Designing a minibinder for a PIN domain-containing protein

The target is a PIN domain-containing protein from Bacteria candidate phyla: MARVYLDTNFLIDIAEKRDNIRIRDYYQHKIIASSLSFHILAYTFKYKIPSDKLKRLVTYFTVVPLSEDIIQKSLSGPIGDFEDNIQLHSAAVAECDYFLTNDKEILKMKFFGKCEIRNKLNKLT

The starting design is a minibinder of 87 residues: NEEEEEEEEEARNEYRFRKFIFRFLLLLFMQMIREAKQEAAESGSPAAERRVRKLEALAALVLSRVRRKLNRVRRRYLAVRRRRRNQ

The site is mostly helical. Binder helix 1 lays F17, F20, I21 and F24 across a patch formed by target L36, H39, I40 and Y43, while its R18 forms salt bridges with target D81 and E83. From binder helix 2, L58 and V62 cover target I71, Q72, L75 and F82, flanked by R51 at target E68 and R65 at the backbone of target G80.

All structures and effects described here come from computer predictions of the interface, not from measurements. Each round mutates the best design so far, called the current lead, and is compared with it.

1. What does F17Q do in binder helix 1? The mutation is predicted to be tolerated, leaving binding about the same. Glutamine rests against target I40 as the phenylalanine does, which suggests that this contact does not need an aromatic ring. Elsewhere, binder L61 gains contact with target L75, while binder L28 and L55 lose theirs with target L66 and E68. The starting design remains the current lead.

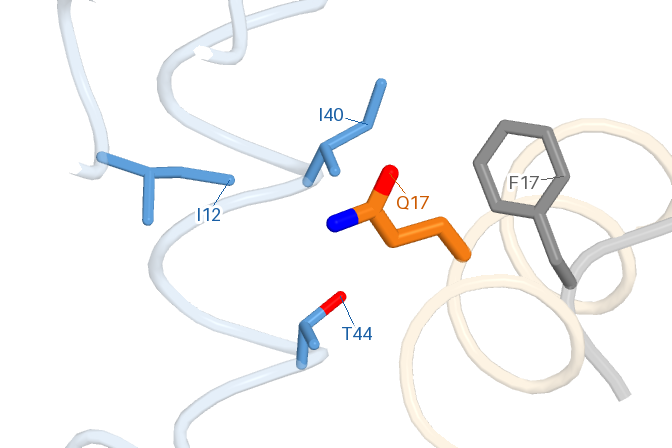
F17Q is shown near target I12, I40 and T44, with the old side chain in gray, the new one in orange and target residues in blue. Each close-up shows one of several predicted models, with close polar atoms joined by dashes; the text counts only contacts that most of the models share.

2. How does L58S fare in binder helix 2? It is predicted to weaken binding and is dropped. The leucine lies against target I71 and Q72. A small, polar serine would probably leave that surface poorly covered, but the variant has no reliable modelled pose to confirm this.

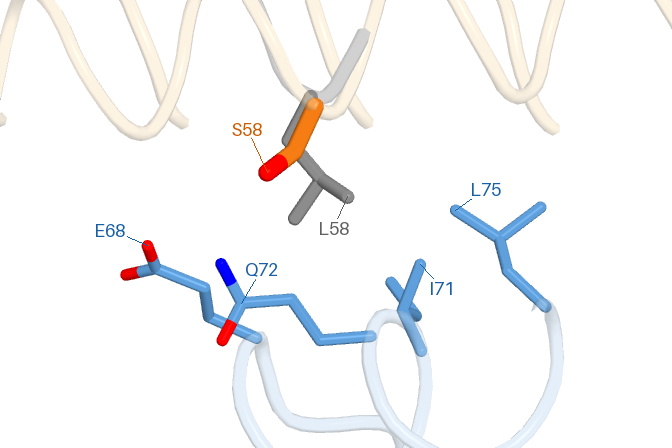
L58S is overlaid on the earlier design's pose, beside target E68, I71, Q72 and L75.

3. What follows from F20Y in binder helix 1? This mutation is predicted to be severely damaging, so the phenylalanine stays. Its ring sits against target H39, I40 and Y43, and tyrosine adds only a hydroxyl. There may be no room or partner for that group, although the variant's placement is too uncertain to tell.

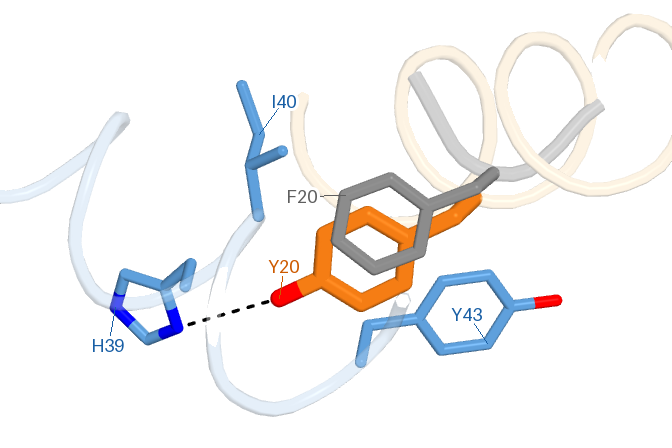
F20Y is shown with target H39, I40 and Y43.

4. What is the effect of V62R in binder helix 2? It is predicted to destabilize the complex greatly and is discarded. Valine meets the hydrophobic side chains of target L75 and F82. The arginine cannot be placed with confidence, but a long, charged residue is plausibly a poor match for this nonpolar patch.

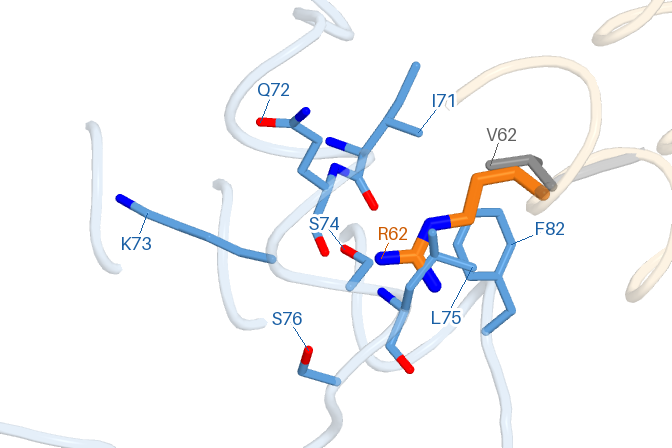
V62R is laid onto the earlier design's pose, with target residues including I71, L75 and F82.

5. How does the binder respond to F20R? Binding is predicted to weaken, and the current lead is unchanged. The ring that contacts target H39, I40 and Y43 gives way to a longer, positively charged side chain. Either length or charge could be the obstacle, and there is no dependable pose to distinguish them.

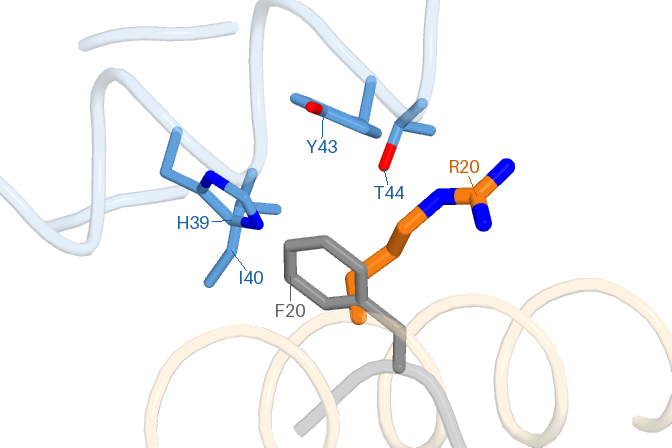
F20R appears beside target H39, I40, Y43 and T44.

6. What happens with R65S in binder helix 2? The mutation is predicted to impair binding sharply and is not kept. Arginine donates a hydrogen bond to the backbone of target G80. Serine is probably too short to reach this part of the target, though its own contacts remain uncertain.

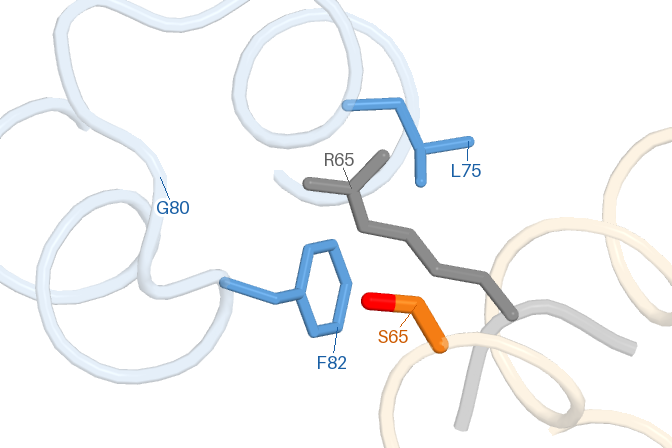
R65S is shown with target L75, G80 and F82.

7. What does the binder pair L58A/R65E do? Together the mutations are predicted to be very damaging, and both are dropped. Alanine shortens the side chain that covers target I71 and Q72, and glutamate cannot donate arginine's hydrogen bond to target G80. No trustworthy pose emerges, and the loss cannot be divided between the two.

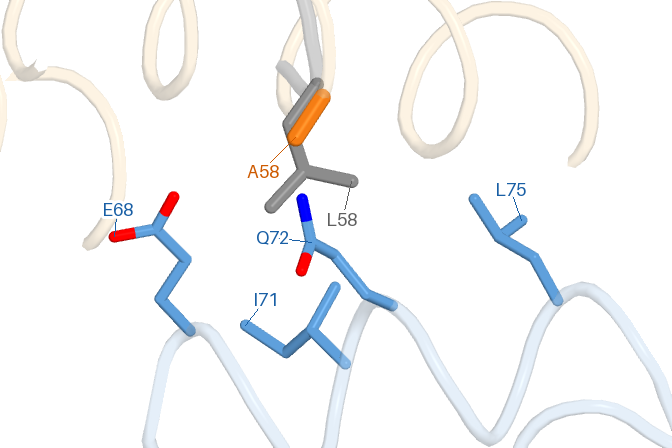
L58A is overlaid on the earlier design's pose, near target E68, I71, Q72 and L75.

8. How does F20Q fare in binder helix 1? It is predicted to strengthen binding greatly, and the variant becomes the current lead. Glutamine preserves the packing against target I40 and Y43 and adds hydrogen bonds to target H39, including one involving backbone. Binder F17 also gains target I12, while the links from binder R18 to target E83 and binder M32 to target E68 are lost. Given the results for tyrosine and arginine, polarity alone seems insufficient: a slim, neutral amide may fit where those larger groups do not.

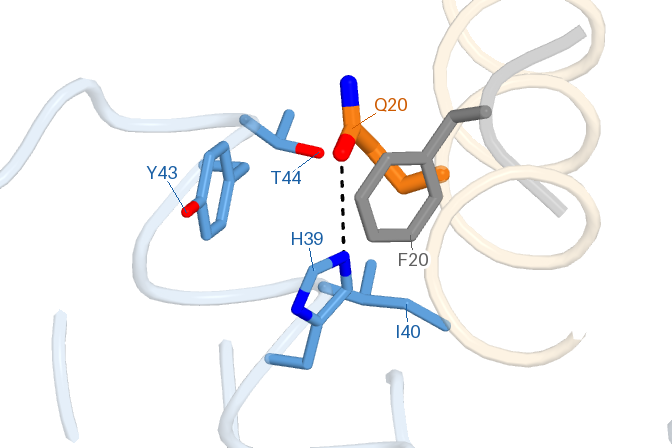
F20Q is drawn among target H39, I40, Y43 and T44.

9. What does F17Q do now that the binder carries Q20? It is predicted to improve binding and joins the current lead. Phenylalanine here touches target I12, I40 and T44, whereas glutamine keeps I40 and forms a hydrogen bond with target N9. Binder L25 also loses contact with target F82. The bond to N9 is absent in round 1, so Q20 may seat the helix in a way that allows it. A mutation's value can depend on its neighbours.

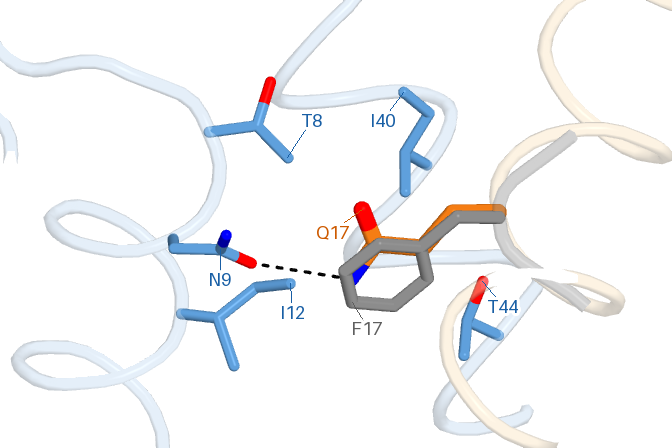
F17Q is shown with target T8, N9, I12, I40 and T44.

10. What comes of L55W in binder helix 2? It is predicted to destabilize the complex severely, so leucine is retained. The leucine only grazes target E68, while tryptophan presses against it. However, binder L58 loses its contact with E68, and binder Q20 loses a hydrogen bond to target H39. The bulky ring may gain its local contact by disturbing the wider fit.

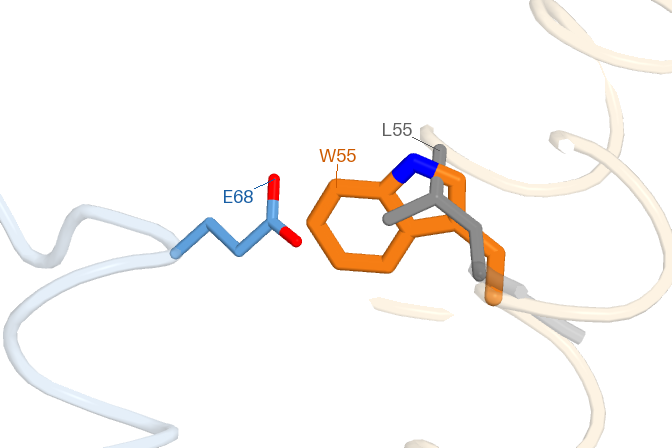
L55W appears next to target E68.

11. How does R51H in binder helix 2 affect the complex? It is predicted to impair binding and is set aside. Arginine's salt bridge with target E68 becomes a hydrogen bond from histidine, and binder L55 replaces L58 in contact with that glutamate. Histidine is shorter and mostly uncharged, so the lost charge pairing is a likely cause.

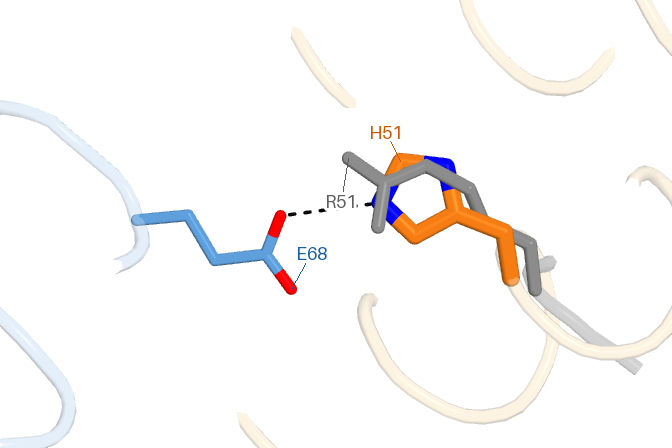
R51H is drawn with target E68.

12. What does L58I do to the binder? The mutation is predicted to weaken binding greatly, and leucine stays. Leucine spans target E68, I71 and Q72, but isoleucine reaches only Q72. New contacts from binder L25 to target F82 and binder M32 to target E68 do not compensate. Isoleucine branches closer to the backbone, and together with round 2 this suggests that the position needs leucine's shape as well as its hydrophobicity.

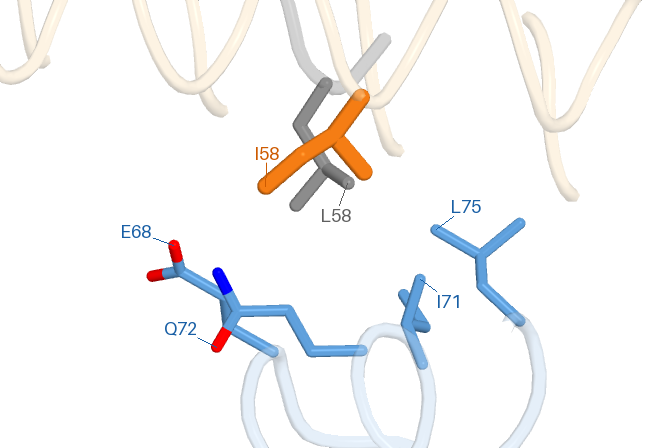
L58I is shown beside target E68, I71, Q72 and L75.

13. How does Q17R/R18E fare in binder helix 1? The pair is predicted to be damaging and is not carried forward. Binder R17 keeps glutamine's contacts with target N9 and I40, touches target T8 and forms a salt bridge with target E83. At binder position 18, however, salt bridges to target D81 and E83 give way to a negative charge close to E83. Binder Q20 also loses target I40, and binder R65 its bond to target G80. Repulsion is a plausible cause, though neither mutation is tested alone.

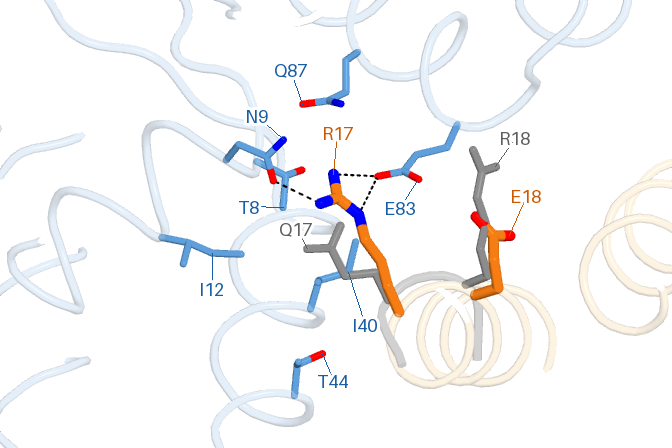
Q17R/R18E is shown with target residues including T8, N9, I40 and E83.

14. What follows from F24W/K54H, with one mutation in each binder helix? The combination is predicted to impair binding severely and is discarded. Binder F24 nestles among target L36, H39 and L66, whereas binder K54 only brushes target E68 and Q72. Tryptophan may be too large for that niche, but without a reliable pose or separate variants, the histidine cannot be ruled out.

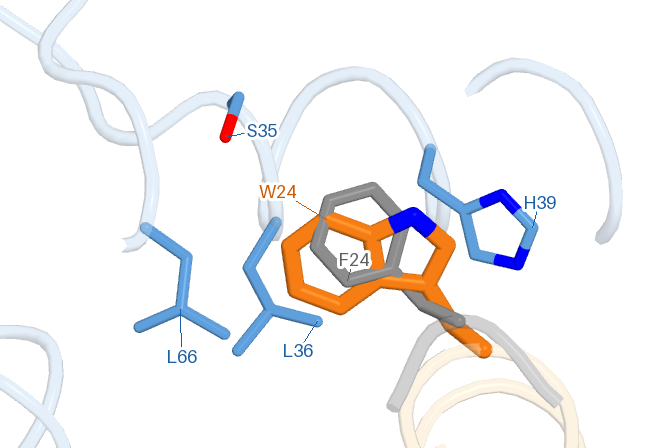
F24W appears among target S35, L36, H39 and L66.

15. What is the effect of I21T/L61E, again spanning both binder helices? The pair is predicted to be advantageous, and both mutations enter the current lead. Binder I21 contacts target I40 and E83, while threonine contacts target L36 and E83 and adds a hydrogen bond to E83. Binder E61 lies against target L75, which the leucine only skims. Elsewhere, binder R16 gains a hydrogen bond to the backbone of target T44, and binder R65 trades its bond to target G80 for contact with L75. A hydroxyl suits an acidic neighbour, but neither mutation can take sole credit.

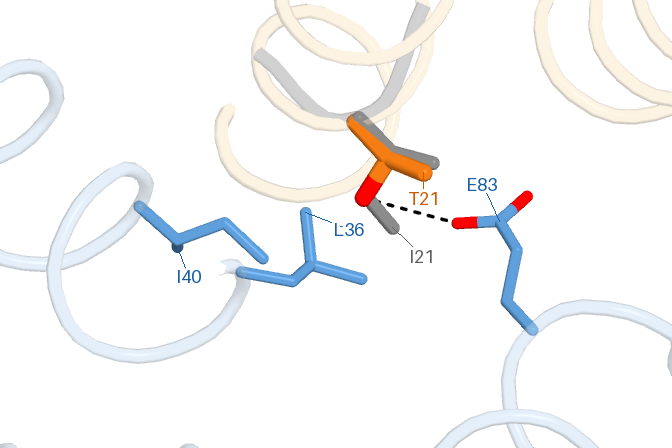
I21T is drawn with target L36, I40 and E83.

16. How does the binder respond to L28F/V66P? These mutations are predicted to destabilize the complex and are not kept. In binder helix 1, phenylalanine extends leucine's contact with target L66 to target S67 and I71. In helix 2, valine's packing against target F82 dwindles to glancing contacts from proline with target F82 and E83. Among other shifts, the hydrogen bonds from binder R16 and T21 disappear. Proline may distort its helix, although the larger ring could also contribute.

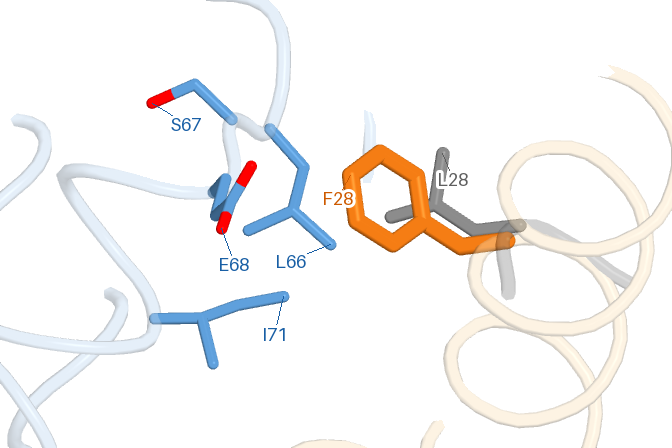
L28F is shown beside target L66, S67, E68 and I71.

The best design overall comes from round 15 and carries F17Q/F20Q/I21T/L61E. Its interface is modelled with confidence, and the mutations together are predicted to strengthen binding greatly over the start.

Its sequence is: NEEEEEEEEEARNEYRQRKQTFRFLLLLFMQMIREAKQEAAESGSPAAERRVRKLEALAAEVLSRVRRKLNRVRRRYLAVRRRRRNQ

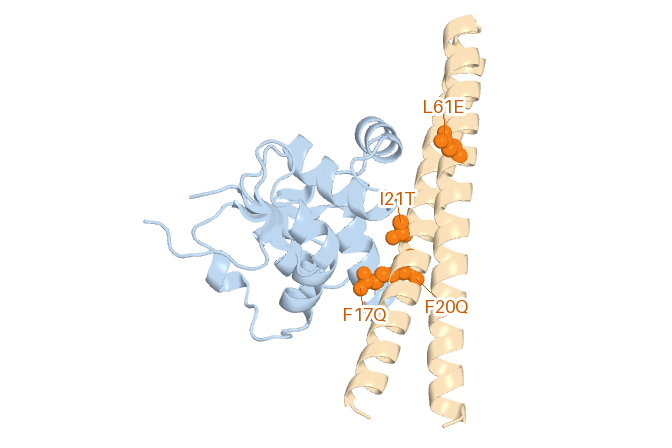
The whole final complex is shown with the target in pale blue, the binder in pale orange and the side chains of F17Q/F20Q/I21T/L61E as orange spheres.

What does this target want from a binder? Along binder helix 1, the predictions favor neutral side chains that both pack and form hydrogen bonds: above all Q20 at target H39, then Q17 at target N9 once Q20 is present. Binder T21 at target E83 is favored as a pair with E61 at target L75. The best design also keeps a positive R18 beside target D81 and E83, and an aromatic F24 among target L36, H39 and L66, though these two are varied only alongside other mutations.

Along binder helix 2, the predictions favor a positive R51 opposite target E68, leucine at 58 against target I71 and Q72, and a small hydrophobic V62 on target L75 and F82. They also favor the long arginine at 65, even though its hydrogen bond to target G80 appears dispensable.

On the binder, the predictions argue against tyrosine or arginine at 20, histidine at 51, tryptophan at 55, serine or isoleucine at 58, arginine at 62 and serine at 65. With less certainty, because the evidence comes from pairs, they also discourage a negative charge at 18, larger side chains at 24 and 28, and proline within helix 2.